# A minibinder against a Clostridium perfringens AraC family regulator

The target is an AraC family transcriptional regulator from Clostridium perfringens.

Target sequence: NIELNNKNDYFKEFIKSDILQILIHIKRNHVEKNSSLIKIKDNNKILMVREIINYLKENYKEEISIDHICNHVAFSKYYTCRTFKEVTGQTILDYINHIRCINARNLILYNGYTISESAYKSGFNNLSYFSKTYKKYMGLLPSEEKNT

Starting binder: SFSDMSEEELEAFVDETLADVIAMAKGQLAEAGASSRIQNIVMSFVAENGLVEKYRAKHKARVRKAKTDDDIDEVVYDISYLILVEAMTRLLQ

Predicted starting complex, target first:
């Protein structure tokens, strides 16, 4: 018991020393009011957005839940959506539609699928919406890809 | 504007952005060089002692006065700072 108590006491003192050093650092940063400390660092924003993009690349063919994305990155919907648009210039929905169109184009051009098959395999549920969205991102209608 | 939110909208916004407060607290610990062990000790103390809930009213009051996204960032930083200072001060006692 005596040796266990002494070992426990030394361990607690090491922990407290670390906590004290960290606390001093945090207080010093607060006094200096460094603007980079008021906001999540730009590098962390880029890492968060990259994680979201990776999630979208793996799941775009299925229905995507914004709530699941936000839980995955552990930020609010407010911050997640704002940061994604800030970094990429697009909303999350716009980005999903863009990668779906890229996939659909590959199916149309290189895999022998019909326009309808390519849209549905890429995650679209509505052909009219697909055609409009495709023209927005690819510059031409899907029907124009093979005959242009 | 954040000042135009109904009381119900404000409560929901504050509840949602508690995740951002927690993330900012972890970020401040990491920036200060805290090991995973220390981060876990501090954040477990925060959770076990209801510190996020303790500072909720202050968080809400600050959001009510916010006008820009930058104001919200400052609120999140300030609230996370207060939570961390309390947690670590109590752990040192």
């Amino acid at each position: 018991n005596i040796e266990l108590n002494n070992k426990n006491d030394y361990f607690k003192e090491f922990i407290k020393s670390d906590i004290l050093q960290i606390l001093i650092h945090i207080k010093r940063n607060h006094v200096e009011k460094n603007s980079s400390l008021i906001k999540i660092k730009d590098n962390n924003k880029i890492l968060m957005v990259r994680e979201i993009i990776n999630y979208l690349k793996e799941n775009y063919k299925e229905e995507i839940s914004i709530d699941h994305i936000c839980n995955h990155v552990a930020f609010s919907k407010y911050y997640t959506c704002r940061t994604f648009k800030e970094v990429t210039g697009q909303t999350i929905l716009d980005y999903i539609n863009h990668i779906r169109c890229i996939n659909a184009r590959n199916l149309i051009l290189y895999n022998g699928y019909t326009i309808s098959e390519s849209a549905y395999k890429s995650g679209f549920n509505n052909l009219s919406y697909f055609s409009k969205t495709y023209k927005k991102y690819m510059g031409l209608l899907p029907s124009e890809e093979k005959n242009t | 504007s954040f000042s135009d939110m109904s009381e119900e909208e404000l409560e929901a916004f504050v509840d949602e952005t508690l995740a951002d407060v927690i993330a900012m607290a972890k970020g401040q610990l990491a920036e200060a060089g805290a090991s995973s062990r220390i981060q876990n000790i501090v954040m477990s103390f925060v959770a076990e002692n209801g510190l996020v809930e303790k500072y909720r009213a202050k968080h809400k009051a600050r959001v009510r006065k916010a006008k820009t996204d930058d104001d919200i960032d400052e609120v999140v930083y300030d609230i996370s700072y207060l939570i961390l200072v309390e947690a670590m001060t109590r752990l040192l006692q």

All structures here are computer models, and effects on binding are predicted from them rather than measured.

## Helix 1 and its surroundings

The first mutant carries A23->N, in the binder's helix 1, where the alanine rests against target F75. Predicted binding is essentially unchanged, so the starting design remains the incumbent, the best design so far and the parent of each new mutant. The asparagine keeps F75 and adds a hydrogen bond to the backbone of target A74, which may only repay the cost of stripping water from the amide.

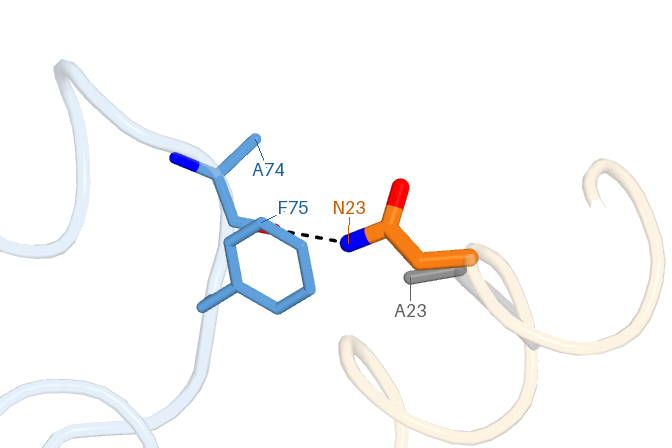
A23->N is shown with the old side chain in gray, the new one in orange and target A74 and F75 in blue. Dashes in these pictures mark polar contacts in a single prediction; the discussion ignores those that don't recur across predictions.

Q28->N shortens a helix 1 side chain that only grazes target I26. The mutation is computed to be neutral. The asparagine brushes target I26 and N44, suggesting that neither amide contributes much here.

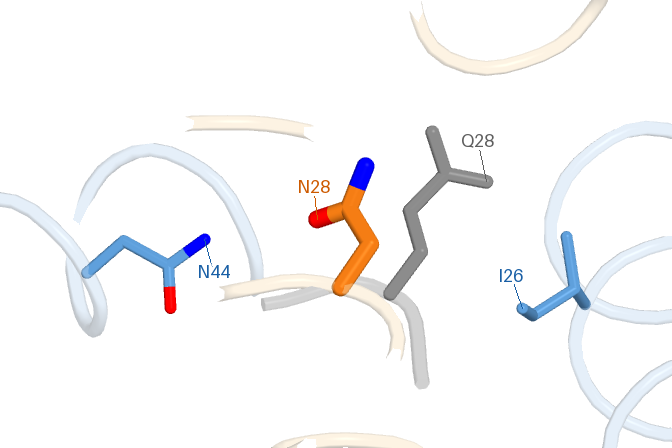
Q28->N is shown beside target I26 and N44.

The next mutant combines E31->D, D73->I and Q93->R. E31, in helix 1, touches target L37 and forms a salt bridge with K41; D73, in helix 4, pairs with target R82; the terminal Q93 skims target K16. Predicted affinity stays level. Both salt bridges disappear, but the isoleucine lies against target K41 and Y79, and the arginine's backbone hydrogen-bonds to K16. Gains and losses may cancel.

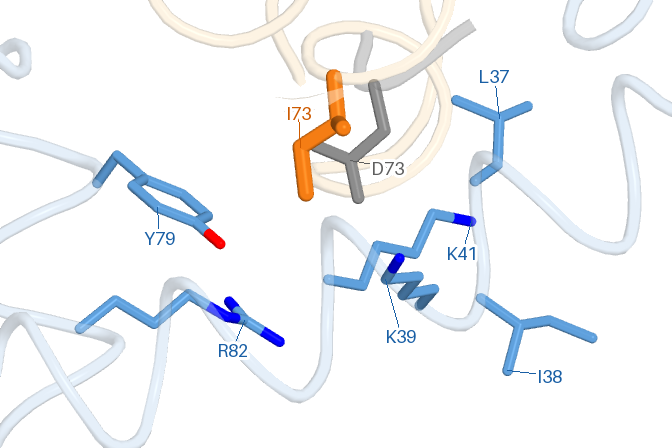
D73->I is shown with target residues including K41, Y79 and R82.

F13->W enlarges a helix 1 ring that sits against target Y78. By the score, it ties with the incumbent. Tryptophan keeps that contact while binder F2 loses its own with Y78, so the larger ring may simply redistribute the packing.

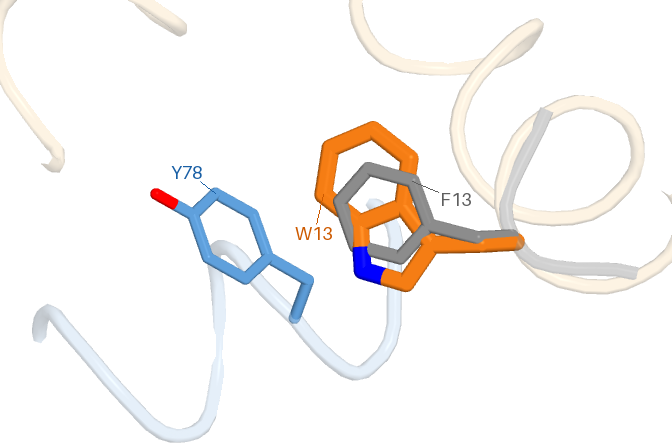
F13->W is shown next to target Y78.

M24->L, D70->Q and Y81->D come together. In helix 1, M24 lightly touches target residues 37 to 40; in helix 4, D70 pairs with target K39, and Y81 lies across target I26, K27 and H30. Predicted binding is weaker. The leucine reaches target F75, the glutamine has no stable partner, and the aspartate retains only H30, with a hydrogen bond. Losing the tyrosine's broad surface is a plausible cause, though the other mutations may contribute.

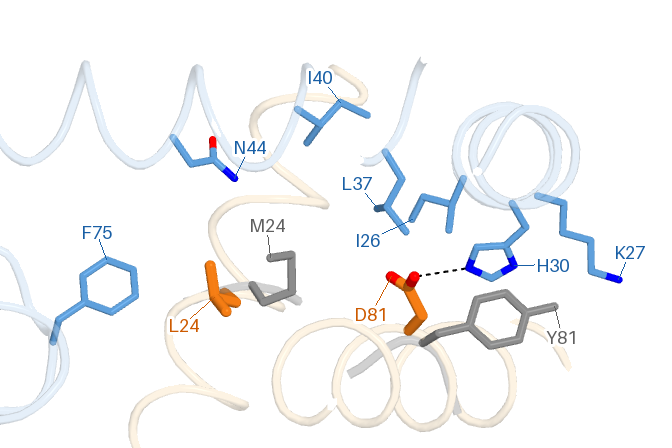
Y81->D and M24->L are shown with target residues including I26, K27, H30 and F75.

## The chain ends and the two contact patches

F2->Y adds a hydroxyl to a ring in the binder's N-terminal loop that leans on target Y78. Predicted affinity hardly moves. A hydrogen bond to Y78 replaces the packing, apparently an even trade.

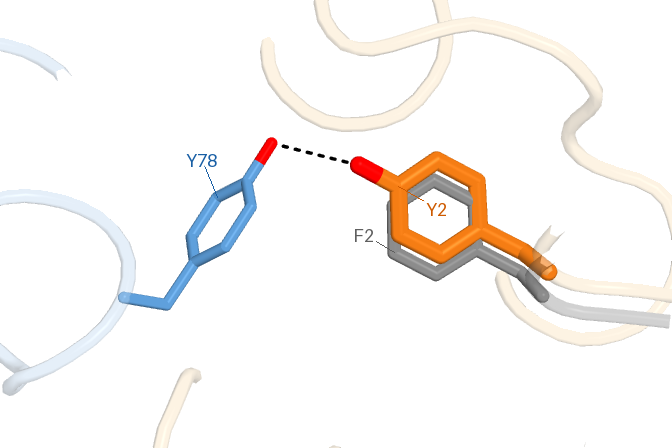
F2->Y is shown beside target Y78.

At the end of helix 4, L92->M replaces a leucine nestled against target K16, I19 and L20. This is predicted to leave binding much as it is. Methionine gives up K16 but keeps I19 and L20, which suggests that these hydrophobic partners matter most.

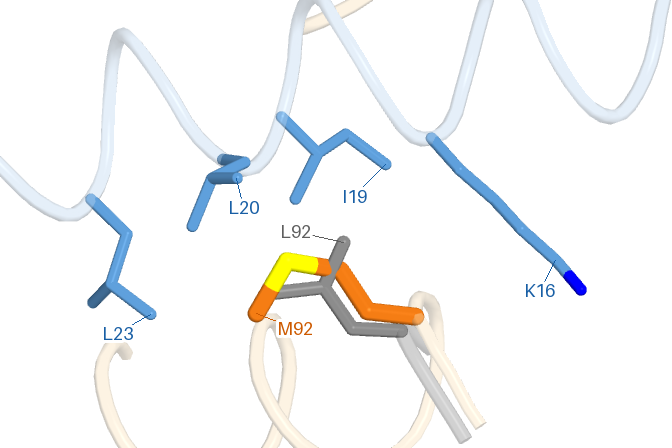
L92->M is shown with target K16, I19, L20 and L23.

E74->I, Y81->L and M88->F all fall in helix 4. E74 grazes target I38, Y81 covers target I26, K27 and H30, and M88 fits among target I19, L23 and I26. The combination is computed to be highly unfavorable. The model finds no reliable placement for the binder, so new contacts cannot be read. A rigid ring may fit poorly where flexible methionine lies, or leucine may cover too little at 81.

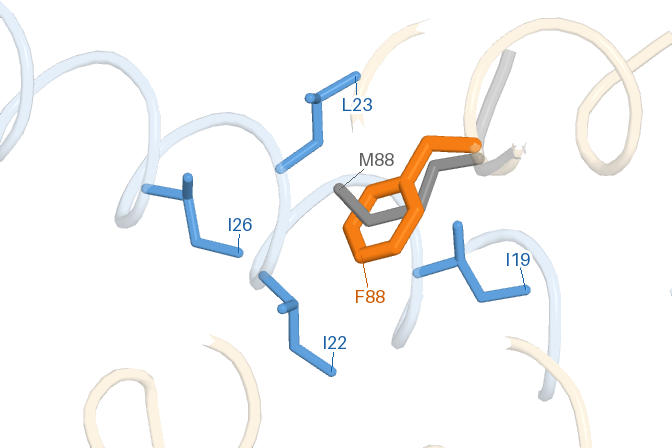
M88->F is shown with target I19, I22, L23 and I26.

L92->H puts a polar ring in place of the leucine that meets target K16, I19 and L20. It is predicted to diminish binding. Histidine holds only L20, and elsewhere binder D69 loses its salt bridge with target R82. Since methionine is tolerated, the position seems to need a nonpolar chain that also reaches I19.

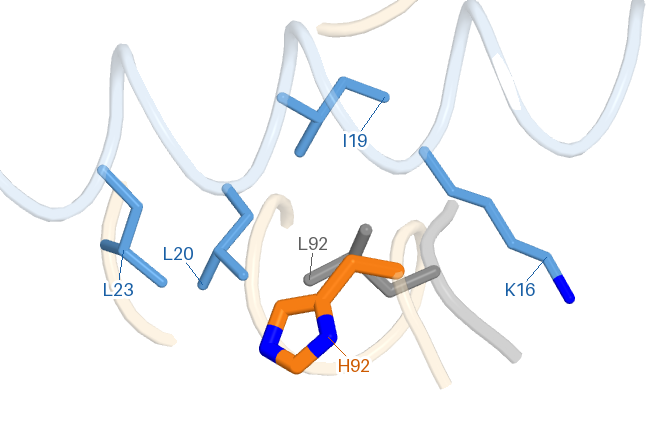
L92->H is shown with target K16, I19, L20 and L23.

In helix 1, A19->E introduces a charge where alanine touches target F75. The mutant is neither superior nor inferior by the score. Glutamate leaves F75 and merely skims target S76, so the alanine's contact appears dispensable.

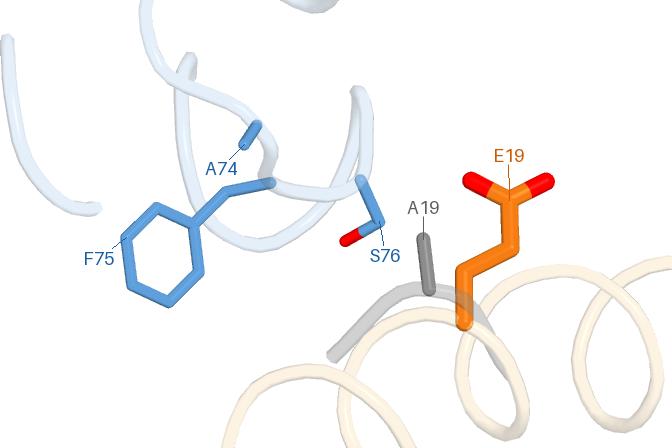
A19->E is shown near target A74, F75 and S76.

Another mutant joins A34->L, M88->L and L92->F. A34, in a loop, touches target I22; M88 meets target I19, L23 and I26; L92 meets target K16, I19 and L20. Predicted affinity is far lower, and no dependable bound arrangement emerges. All the replacements are hydrophobic, so the likely trouble is shape, although it cannot be assigned to any one position.

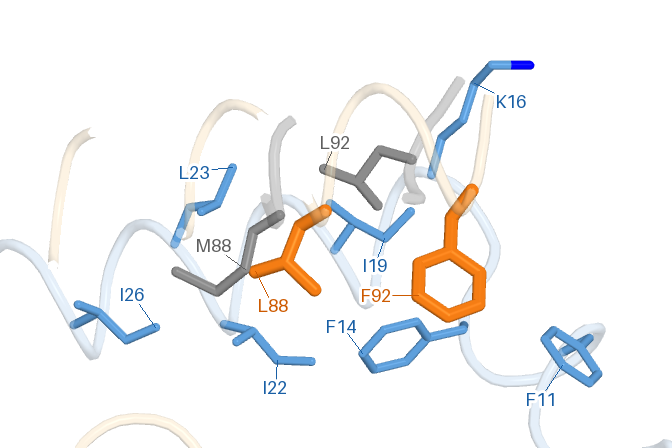
L92->F and M88->L are shown with target residues including K16, I19, L23 and I26.

## Around target I40 and Y78

A30->N, E31->V and V75->I are made together, still on the starting design. Neither A30 in helix 1 nor V75 in helix 4 has a lasting target contact, whereas E31 touches target L37 and pairs with K41. Predicted binding is stronger, and the mutant becomes the incumbent, carrying all three mutations forward. V31 now rests on target I40, binder M24 settles against target L37, and binder D73 takes up a salt bridge with target K41. Because N30 and I75 also lack lasting contacts, position 31 is a plausible source of the gain, but it is not tested alone.

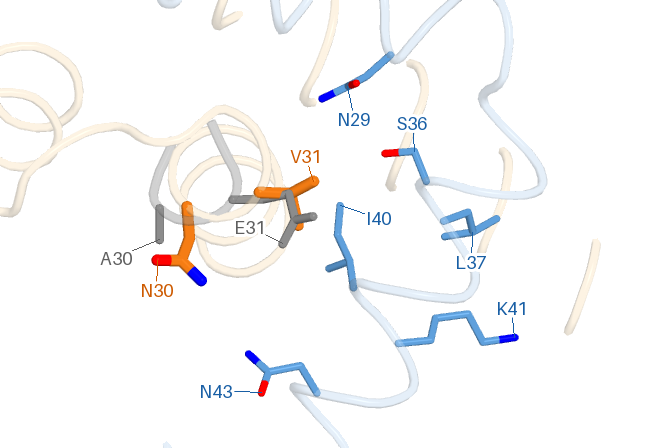
E31->V and A30->N are shown with target residues including L37, I40 and K41.

F2->L, D20->A and G27->L are added to this incumbent. F2 leans on target Y78, and G27, in helix 1, grazes target I40. D20, in the same helix, hydrogen-bonds to the side chain and backbone of target S76 and touches Y79. The mutant is far inferior by the score. Alanine loses those bonds, binder positions 2 and 13 both let go of Y78, and L27 meets target L47 and E51. Helix 1 may have shifted, through loss of its polar anchor, added bulk at 27, or both.

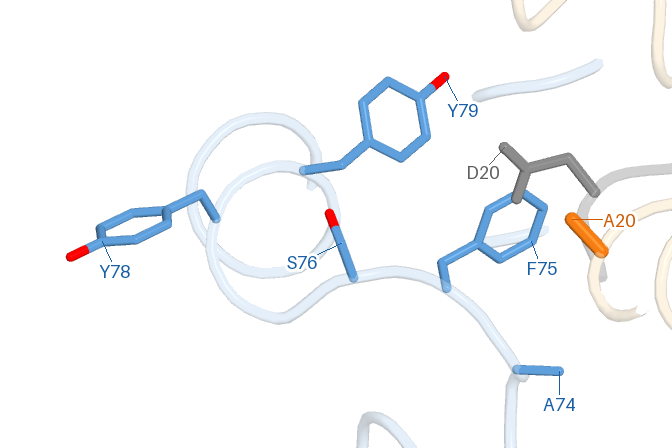
D20->A is shown with target A74, F75, S76, Y78 and Y79.

I72->W replaces a helix 4 isoleucine that abuts target Y78. The mutation is computed to be unfavorable. Tryptophan finds no stable contact, binder F2 and F13 lose Y78, and binder D20 loses a hydrogen bond to target S76. The indole is probably too bulky for the cluster around the tyrosine.

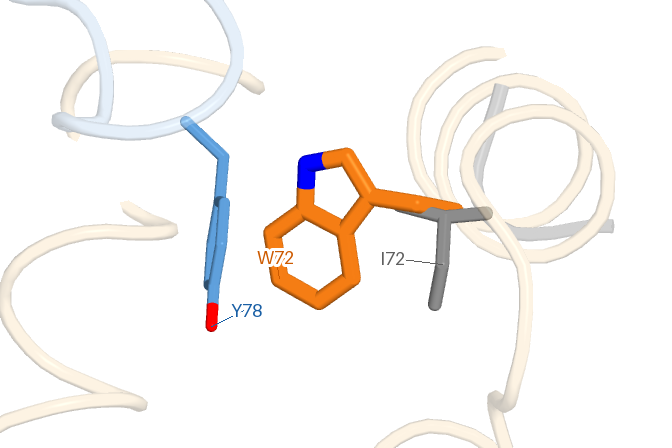
I72->W is shown beside target Y78.

D73->N removes the charge from a helix 4 residue that now forms salt bridges with target K41 and R82. It is predicted to diminish binding sharply, and the binder can no longer be placed with confidence. Asparagine is nearly the same size, which points to charge as important in this incumbent. Yet D73->I is tolerated in the earlier triple mutant, perhaps because its nonpolar packing compensates, so the need for an acid seems to depend on context.

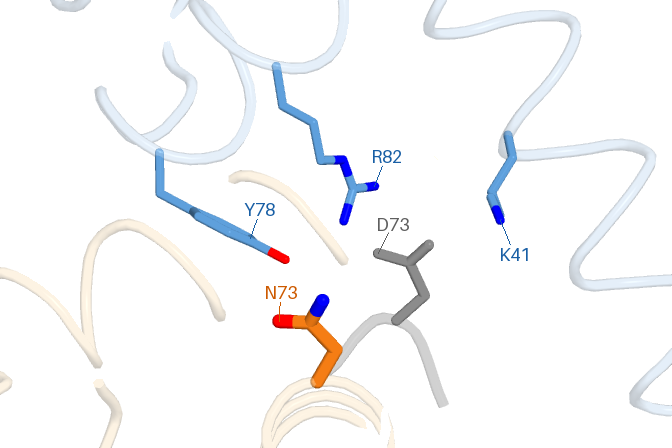
D73->N is laid onto the earlier design's pose, with target K41, Y78 and R82.

V31->Q puts a longer, polar side chain where valine rests on target I40. Predicted affinity is higher, and this mutant becomes the incumbent. Glutamine keeps I40, lies against target S36, and hydrogen-bonds to that serine's side chain and backbone. Its methylene groups probably preserve the packing while its amide adds bonds that valine cannot make.

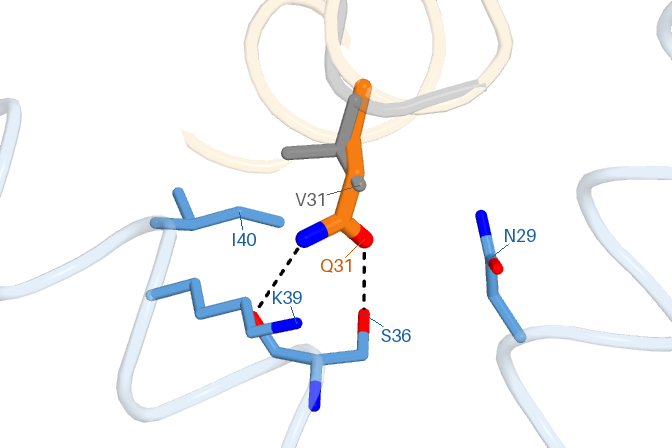
V31->Q is shown with target N29, S36, K39 and I40.

## Across both patches

D20->N, Q31->E and L82->E each alter a charge. D20 bonds to target S76 and touches Y79, Q31 engages target S36 and I40, and L82, in helix 4, has no persistent target partner. Predicted binding is much weaker. N20 loses the S76 bonds; E31 keeps I40 and the bond to the S36 side chain but loses the backbone bond; E82 gains no partner. Aspartate may be the better acceptor for S76, and glutamate lacks glutamine's donor group. A charge at 82 could also unsettle the binder's fold, and these effects cannot be separated.

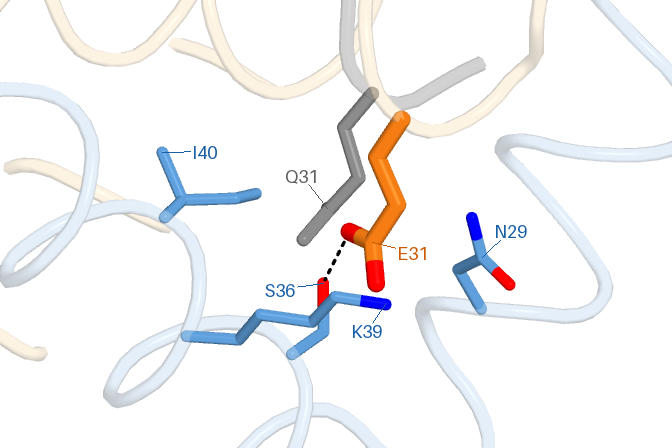
Q31->E is shown with target N29, S36, K39 and I40.

F13->Q, R37->M and Y81->R span three binder helices. F13 sits against target Y78, R37 in helix 2 brushes target F11 and I15, and Y81 covers target I26, K27 and H30. The set is computed to be strongly unfavorable, leaving the incumbent in place. No trustworthy model of the complex results. Exchanging two aromatic rings for polar chains may weaken both patches at once, and the new arginine could be repelled by target K27.

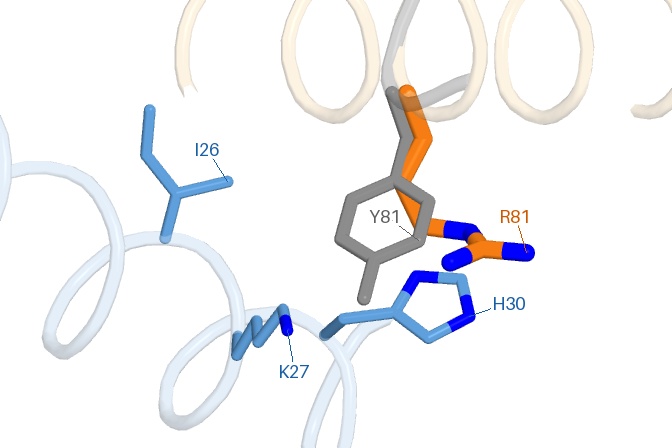
Y81->R is laid onto the earlier design's pose, with target I26, K27 and H30.

## The interface as a whole

The best design overall carries A30->N, E31->Q and V75->I, and its predicted binding is far stronger than that of the starting binder. Its interface is modelled with confidence.

Final binder: SFSDMSEEELEAFVDETLADVIAMAKGQLNQAGASSRIQNIVMSFVAENGLVEKYRAKHKARVRKAKTDDDIDEIVYDISYLILVEAMTRLLQ

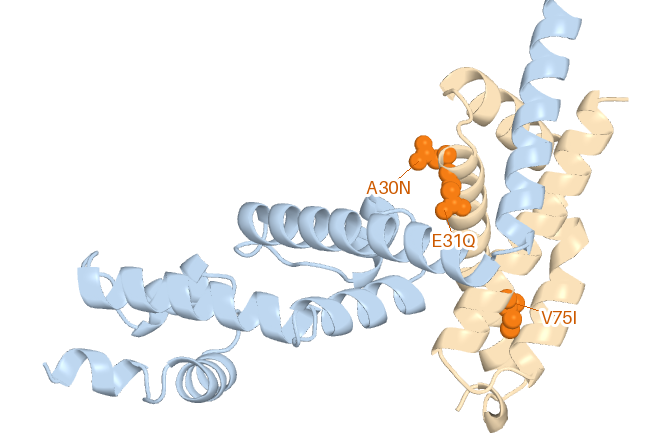
The final complex shows the target in pale blue and the binder in pale orange, with side chains that differ from the start as orange spheres.

The predictions favor a binder that covers two patches. Along the target helix from I15 to H30, binder A32, A34, I38, I41, Y81, M88, L91 and L92 supply a largely nonpolar surface. Position 92 does better with leucine or methionine than with histidine. Tyrosine at 81 and methionine at 88 look worth keeping, although that evidence comes only from combined mutations.

At the other patch, the predictions favor surrounding target Y78 with aromatic rings at binder positions 2 and 13 and a compact isoleucine at 72. Acids complete this site: binder D20 bonds to target S76, D69 pairs with target R82, and D73 bridges target K41 and R82. Between the patches, binder E74 and D78 pair with target K33, and the clearest single gain comes from glutamine at 31, which both rests on target I40 and hydrogen-bonds to S36.

The predictions argue against tryptophan at 72, asparagine at 73 and, less directly, replacing D20 or reshaping several hydrophobic contacts at once. A new hydrogen bond alone, as at binder positions 2 and 23, brings no predicted gain, and neither does a larger ring at 13.